Scientist: The target is a coat protein from Paenibacillus: MMRKSSKVVKSSRKVRSSNSSGGTGTKGSVRSSYSRAVFSTGILRRNPGTNFALVDLVNLGYANALRMTVQVFDWSSGLPVALTLTPCNTTKCFVSLAPGTSNFIYADVSSVQYKYEVRISRSTANRNVILNVFGLSQEPLTPQTGNNVLQHALVRIR

The starting design is a 69-residue minibinder: LSPGERRFLQAHAFAEETEDNGDREALAEAIRIIEGLLKDPEFTKDPQNKARAEELMRVLKIMQAELNQ

In silico complex, binder last:
Amino acid sequence: MMRKSSKVVKSSRKVRSSNSSGGTGTKGSVRSSYSRAVFSTGILRRNPGTNFALVDLVNLGYANALRMTVQVFDWSSGLPVALTLTPCNTTKCFVSLAPGTSNFIYADVSSVQYKYEVRISRSTANRNVILNVFGLSQEPLTPQTGNNVLQHALVRIR
Amino acid sequence: LSPGERRFLQAHAFAEETEDNGDREALAEAIRIIEGLLKDPEFTKDPQNKARAEELMRVLKIMQAELNQ
């Protein structure tokens, strides 16, 4: 499902853009506080079998790319240590997924001693998303008990 | 962080800004930064740096094509 920008543009009707014409004294209450949100798995105690923390994505949309930033933190020391993700080869992985497709992003967590966290930053305006987090063994790539967080269990932390 | 790593993070921030609001100037700045990094031998001598910059550029070009429609 894509949001046609033109649908509202030529339609003065989309004056529903609440802040645009809300020059009243309550304009501050109209502005949405957040266009980008951060979701977290919380702290996951690493199952010894977990080698990969993987974010599994489907873009259910028809027209728009699905974009987000993914991070994985090793919290074993009590301080967050950012891990490198594939395919980005960096610790803040900005990804783009074409409409109607699936892909995944992952970090090697085999060296995480105790616990880790997966964070996803994205716009909440796009609801055409399937997003699950799995802790996978290496052979076979099998979900490991206690390290899987389905979309509805992700917690908005910002 | 090295100077190149700082510039890379700046480009990332501009990419997120472009995604959030369609700011063409932010996108142009992100692309300019990554182009500079990919031409900088001190940065690209590290294969990981080259790979991360190439991947972000790929995404930036997709975003650019979308905005030019």

Where do they meet?

Colleague: Every structure and binding effect here is computed, not measured. Binder helices 1 and 4 lie across a patch of target strands and loops. The binder's His12, Ala15, Glu16, Leu56, Val59 and Met63 surround target Phe94. Binder Glu19 and Glu66 form salt bridges with target Arg67, and binder Asp20 pairs with target Arg36. The binder's Phe8, Gln48, Ala51 and Arg52 meet the target loop carrying Asn89 and Thr90.

Scientist: Call the best design so far the template, with every swap made in that binder. The first variant changes phenylalanine 8 to isoleucine and alanine 51 to glycine. The old residues rest against target Thr90 and Asn89, respectively. Is predicted binding up, down or flat?

Colleague: Down. Neither new residue keeps a steady contact, the binder shifts, and its Arg52 loses a hydrogen bond to target Thr90. The smaller residues probably cover that loop less well. The template stays.

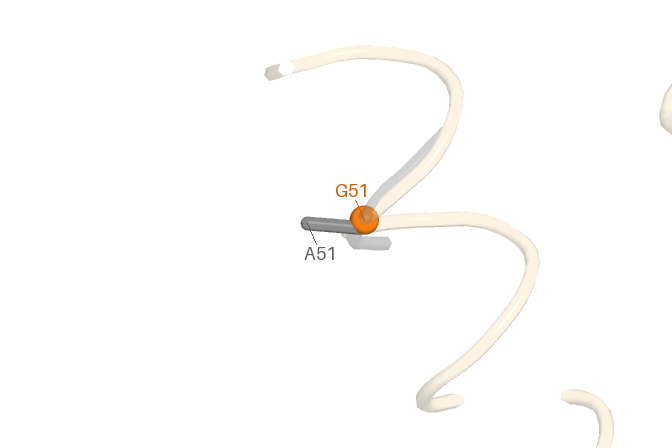
Alanine 51 to glycine, with the old binder laid onto the new pose; old side chains are gray, new ones orange and target residues blue, though none is near enough to appear here. These views use one predicted model apiece and draw its polar contacts as dashes; the text follows the consensus of the predictions, so the two can differ.

Scientist: Next come alanine 15 to serine, glutamate 19 to aspartate and aspartate 20 to leucine, which touch target Phe94, Arg67 and Arg36, respectively. Is modelled binding weaker or stronger?

Colleague: Far weaker, with no reliable placement of the binder. Leucine cannot form a salt bridge, which may contribute, but the swaps cannot be separated.

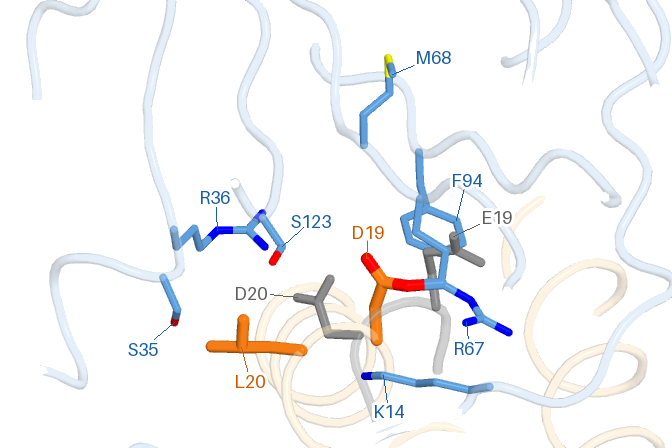
Glutamate 19 to aspartate and aspartate 20 to leucine, with target Arg36, Arg67 and Phe94.

Scientist: Binder Glu25, in helix 2, has no steady target contact. Does glutamate 25 to arginine leave binding unchanged?

Colleague: No, predicted binding goes up, and Arg25 joins the template. It makes no lasting contact either, so the contacts don't explain the gain.

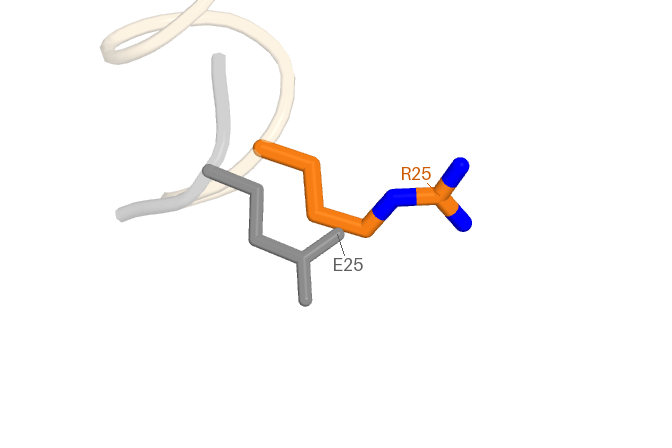
Glutamate 25 to arginine, with no target residue close enough to draw.

Scientist: Binder Asn21 only grazes target Ser33 and Tyr34. Does asparagine 21 to glutamine improve binding?

Colleague: No, computed binding stays about the same. The pose moves and glutamine finds no steady partner, so the original touch seems to matter little. The template keeps Asn21.

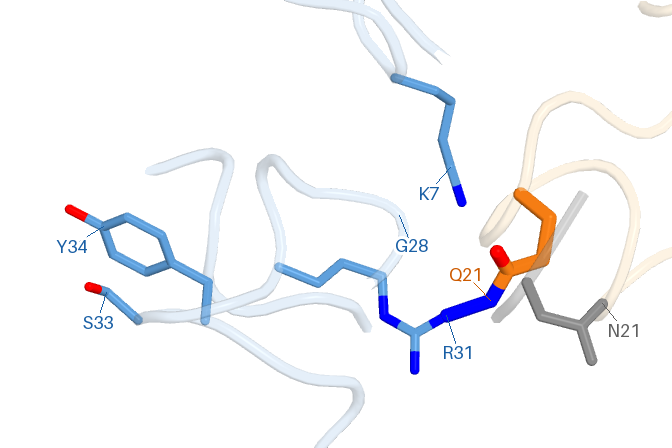
Asparagine 21 to glutamine, with target Arg31, Ser33 and Tyr34.

Scientist: Take histidine 12 to glutamine, alanine 51 to serine and methionine 63 to isoleucine. The histidine hydrogen-bonds to target Thr69 and lies against Lys92 and Phe94. The alanine touches target Asn89, and the methionine target Arg67 and Phe94. Is this variant affinity-enhancing, affinity-reducing or neutral?

Colleague: Strongly affinity-reducing in the prediction, so it is dropped. In a shifted pose, binder Gln12 bonds to the backbone of target Lys92 and Phe94 instead. The isoleucine keeps methionine's partners, but binder Ser51 loses contact, and binder Arg52 trades its packing and Thr90 bond on the target loop for a bond to target Asn89's backbone. A looser fit there may be part of the cost.

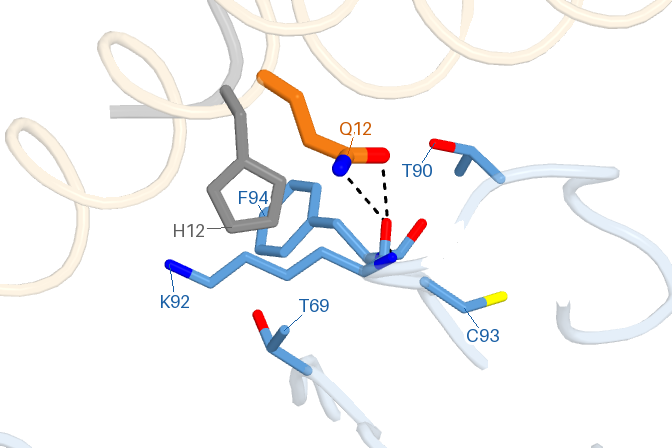
Histidine 12 to glutamine, with target Thr69, Lys92 and Phe94.

Scientist: Binder Asp20 forms a salt bridge with target Arg36. Does aspartate 20 to threonine favour binding or disfavour it?

Colleague: It is predicted to disfavour it heavily. Threonine still touches the arginine but has no charge to pair with it. Binder Glu16 picks up a bridge to target Arg36, apparently without compensating, so the acid at position 20 seems valuable and stays.

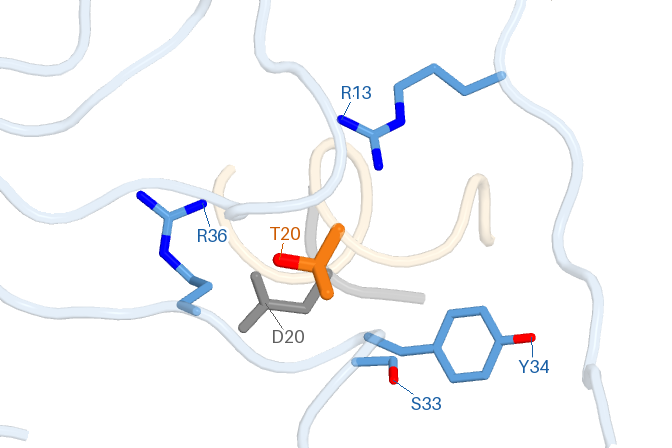
Aspartate 20 to threonine, with target Tyr34 and Arg36.

Scientist: Now asparagine 21 to phenylalanine, methionine 63 to glutamine and glutamate 66 to serine. The asparagine skims target Ser33 and Tyr34, the methionine covers target Arg67 and Phe94, and the glutamate pairs with that arginine. Up, down or flat?

Colleague: Predicted binding is far down, and no dependable pose emerges. Losing a salt bridge while making a packing residue polar is a plausible cause, though no swap is isolated.

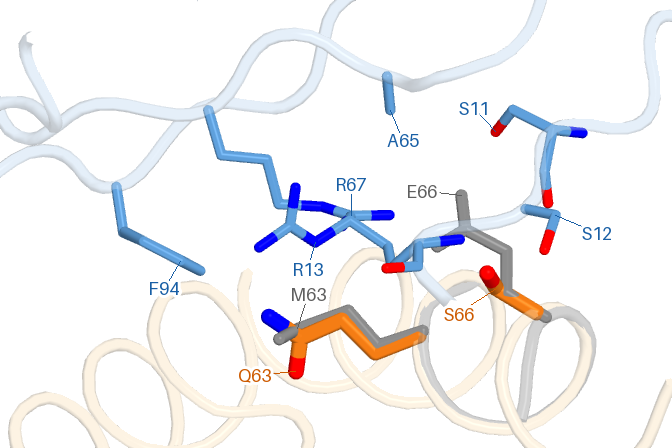
Glutamate 66 to serine and methionine 63 to glutamine, laid onto the earlier pose, with target Ala65, Arg67 and Phe94.

Scientist: What about asparagine 21 to tyrosine with aspartate 23 to serine? The asparagine has that same light touch, and the aspartate sits in a loop without a steady target partner. Weaker or stronger?

Colleague: Stronger, as modelled, and both swaps enter the template. Binder Tyr21 leans on target Ser33 and hydrogen-bonds to it, the pose shifts, and binder Glu16 gains a salt bridge to target Arg36. Tyrosine's reach and hydroxyl may help, but the serine could share the credit.

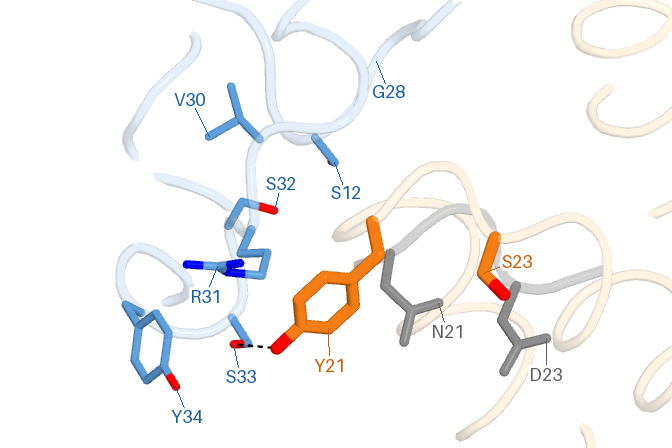
Asparagine 21 to tyrosine and aspartate 23 to serine, with target Arg31, Ser33 and Tyr34.

Scientist: Next are histidine 12 to asparagine, threonine 18 to valine and glutamate 19 to aspartate. The histidine contacts target Thr69, Lys92 and Phe94, the threonine has no steady partner, and the glutamate bridges to target Arg67 and touches Phe94. Is binding unchanged?

Colleague: No, predicted binding goes up, and all three are carried forward. The binder resettles, with its Asn12 against target Thr90 and Phe94 and bonded to target Lys92's backbone. Binder Asp19 bridges to both target Arg67 and Lys92 while still touching Phe94. Binder Asp20 now pairs with that lysine too, and binder Glu5 bonds to target Asn89, while binder Glu16 leaves target Arg36 and Thr69.

Gathering acids around the lysine may explain the gain. Aspartate 19 also appears in an earlier, much poorer variant, so its companions probably matter.

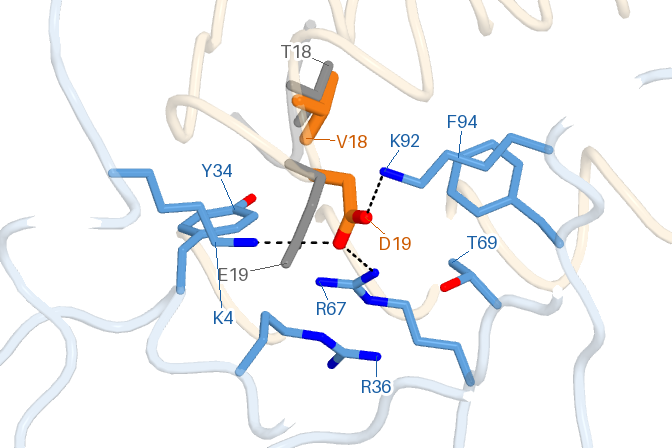
Glutamate 19 to aspartate and threonine 18 to valine, with the old binder laid onto the new pose near target Arg67, Lys92 and Phe94.

Scientist: Consider asparagine 12 to glutamine, glutamate 16 to valine and leucine 67 to methionine. The asparagine has those new contacts, the glutamate lies against target Lys92 and Phe94, and the leucine has no steady contact. Does this variant bind better?

Colleague: No, it is expected to bind much worse, and its pose is uncertain. Glutamine may fit poorly at position 12, since both variants carrying it fare badly, but each includes other swaps.

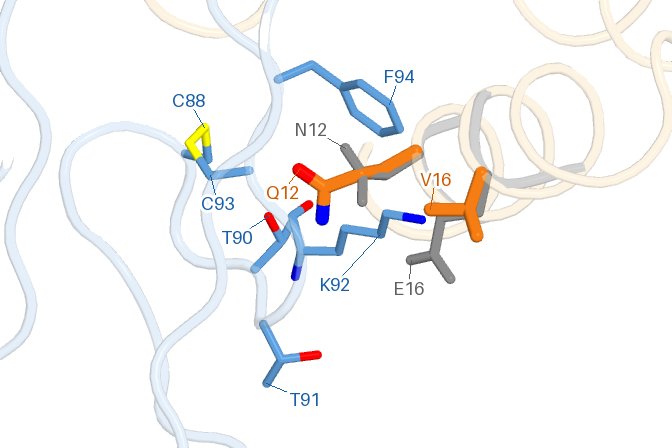
Asparagine 12 to glutamine and glutamate 16 to valine, laid onto the earlier pose, with target Thr90, Lys92 and Phe94.

Scientist: In this template, binder Tyr21 no longer holds a steady contact, and binder Ile62 nestles against target Ala65, Leu66 and Arg67. How would you categorise tyrosine 21 to phenylalanine with isoleucine 62 to tryptophan?

Colleague: Affinity-reducing, by prediction, so neither is kept. The phenylalanine finds no partner, the tryptophan touches only target Ala65 and Arg67, and binder Glu55 loses a hydrogen bond to target Ser96. The bulky ring may disturb how helix 4 sits.

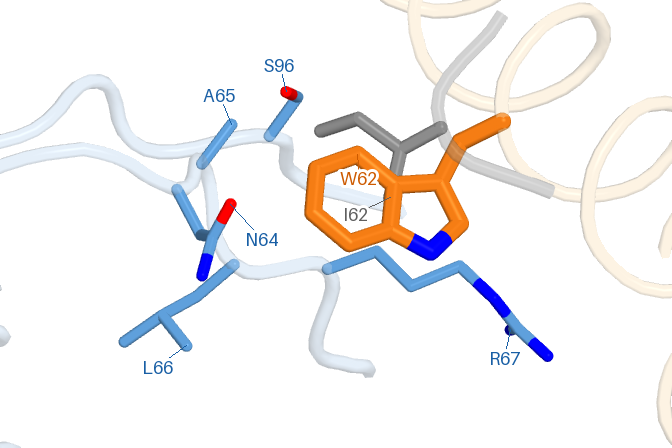
Isoleucine 62 to tryptophan, with target Ala65, Leu66, Arg67 and Ser96.

Scientist: Binder Arg52 now rests on target Cys88 and hydrogen-bonds to its backbone. Does arginine 52 to glutamate favour binding or disfavour it?

Colleague: It sharply disfavours predicted binding, leaving no trustworthy pose. Arginine can donate a hydrogen bond to a backbone carbonyl, a role the shorter, negative glutamate probably cannot fill.

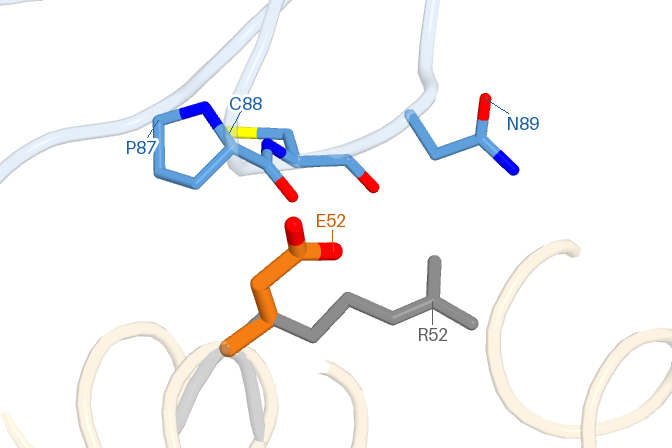
Arginine 52 to glutamate, laid onto the earlier pose, with target Pro87, Cys88 and Asn89.

Scientist: Back to the binder's unpartnered Tyr21. Up, down or flat after tyrosine 21 to arginine?

Colleague: Flat, as computed. The pose shifts, but arginine gains no steady contact, which suggests a tolerant position in this template. Tyrosine stays.

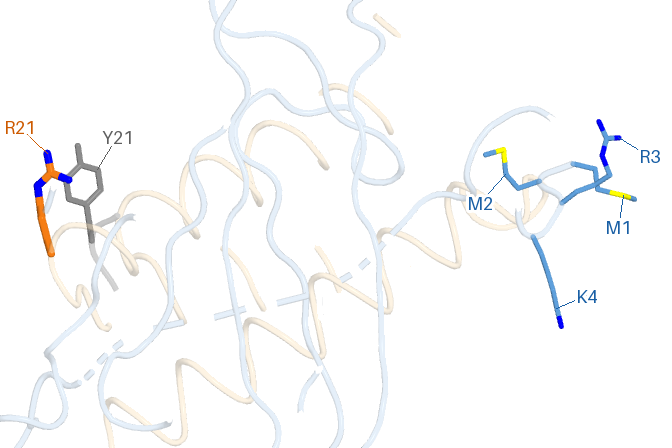
Tyrosine 21 to arginine, with target Met1, Met2, Arg3 and Lys4.

Scientist: Binder Asp19 pairs with target Arg67 and Lys92 beside Phe94. Weaker or stronger with aspartate 19 to valine?

Colleague: Much weaker in the prediction. Valine touches target Arg67, Met68 and Phe94, but the aspartate's salt bridges vanish. The binder moves, its Glu5 loses target Asn89, and its Asn12 loses target Thr90 and Lys92. New contacts, including a bridge from binder Glu16 to target Lys92, don't make up for it. Charge seems to matter more here than hydrophobic packing.

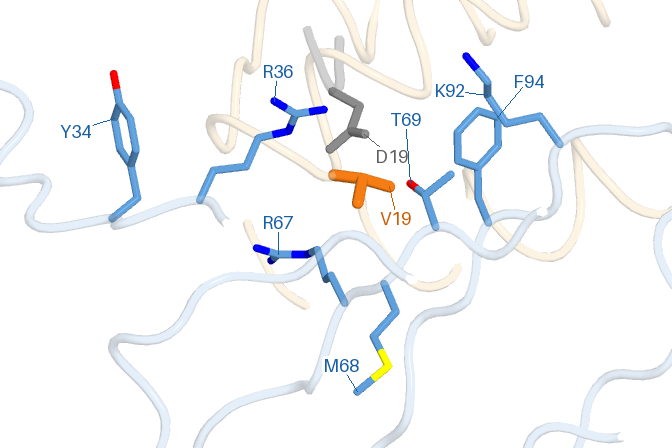
Aspartate 19 to valine, with target Arg67, Met68, Lys92 and Phe94.

Scientist: Now glutamine 10 to leucine, asparagine 12 to histidine and phenylalanine 14 to tyrosine. Only the asparagine steadily touches the target, at Thr90, Lys92 and Phe94. Is binding unchanged?

Colleague: No, modelled binding goes down. Histidine keeps those partners and adds a hydrogen bond to target Thr90, and binder Asp19 gains one to target Thr69. But binder Glu5, Phe8 and Arg52 lose contacts with the target loop, which may outweigh the gains. The template stays.

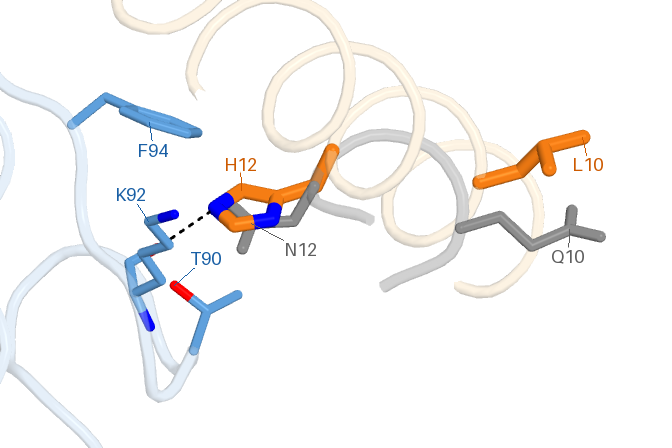
Asparagine 12 to histidine and glutamine 10 to leucine, with target Thr90, Lys92 and Phe94.

Scientist: Take aspartate 19 to glutamine, glutamate 55 to proline and arginine 58 to glutamine. The aspartate bridges target Arg67 and Lys92. The glutamate lies on target Val95 and bonds to target Ser96, which the binder's arginine just brushes. Does binding improve?

Colleague: No, it is predicted to be far worse, without a convincing pose. Neutralising position 19 and putting proline into helix 4 could each do harm.

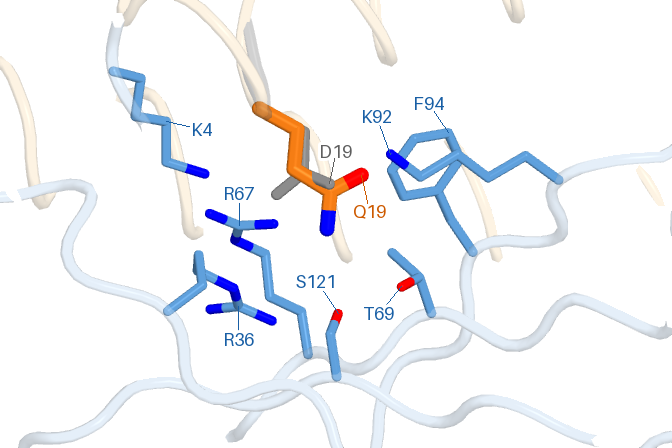
Aspartate 19 to glutamine, laid onto the earlier pose, with target Arg67, Lys92 and Phe94.

Scientist: Binder Glu5 bonds to target Asn89, and binder Glu16 sits against target Lys92 and Phe94. Which category fits glutamate 5 to aspartate with glutamate 16 to proline?

Colleague: Strongly affinity-reducing, as computed, and the binder cannot be placed with confidence. Proline probably disrupts helix 1, and aspartate may fall short of the loop.

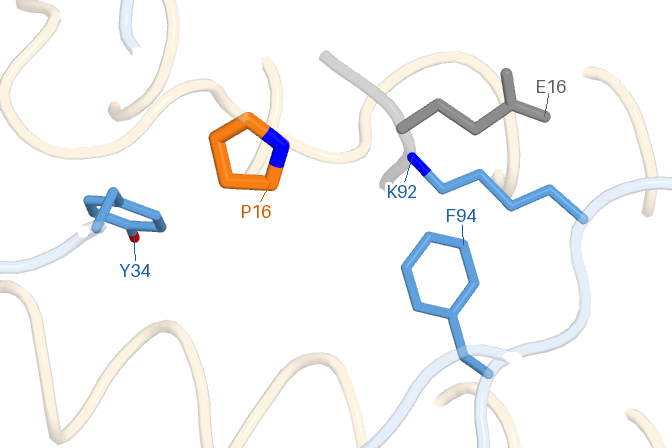
Glutamate 16 to proline, laid onto the earlier pose, with target Tyr34, Lys92 and Phe94.

Scientist: Binder Ala15 touches target Phe94, and binder Arg52 holds target Cys88. Does alanine 15 to serine with arginine 52 to lysine favour binding or disfavour it?

Colleague: It greatly disfavours predicted binding, with no reliable pose. A hydroxyl may sit poorly against the aromatic ring, or lysine may miss arginine's bonding geometry. Neither swap appears alone.

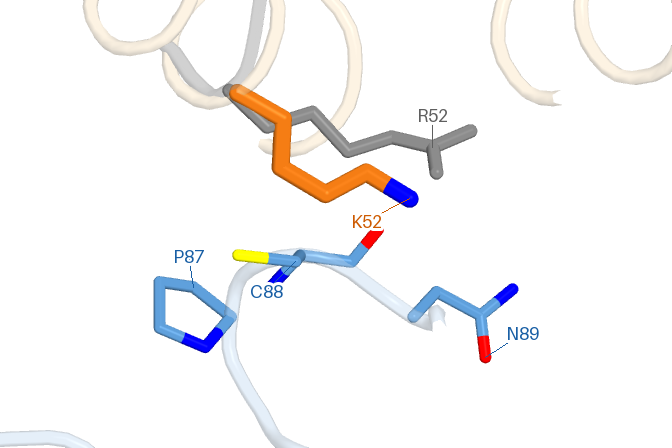
Arginine 52 to lysine, laid onto the earlier pose, with target Pro87, Cys88 and Asn89.

Scientist: Which design comes out best?

Colleague: The template carrying Asn12, Val18, Asp19, Tyr21, Ser23 and Arg25. It is predicted to bind far better than the start, with a confidently modelled interface: LSPGERRFLQANAFAEEVDDYGSRRALAEAIRIIEGLLKDPEFTKDPQNKARAEELMRVLKIMQAELNQ

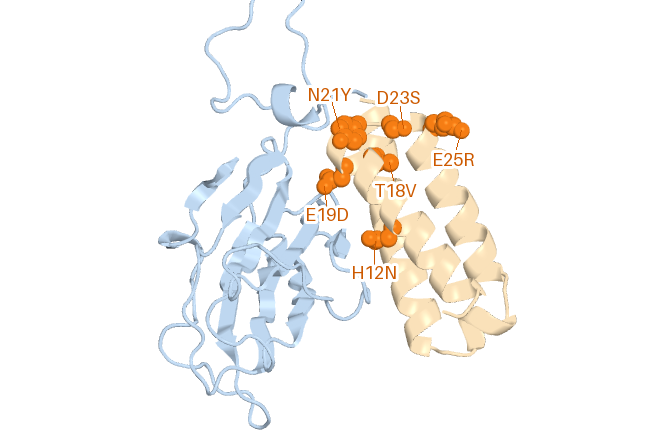
The whole final complex, with the target pale blue, the binder pale orange and side chains that differ from the start as orange spheres.

Scientist: So what does this target want from a binder?

Colleague: The predictions favour nonpolar packing around target Phe94, bordered by acids facing target Arg67 and Lys92. Binder Ala15, Leu56, Val59 and Met63 supply the packing, which binder Ile62 extends to target Ala65 and Leu66. Binder Asp19, Asp20 and Glu66 supply the charge. Binder Glu5, Phe8, Asn12 and Arg52 hold the target loop from Cys88 to Lys92, and binder Glu55 bonds to target Ser96.

Single swaps make the clearest case for acids at 19 and 20, the latter tested in an earlier pose, and against replacing Arg52 with an acid. Combined swaps warn more tentatively against proline in either contact helix, glutamine at 12, serine at 15 and tryptophan at 62. Position 21 looks tolerant. Throughout, the predictions tend to favour keeping the charge pairs and the hold on the loop over trading them for new contacts.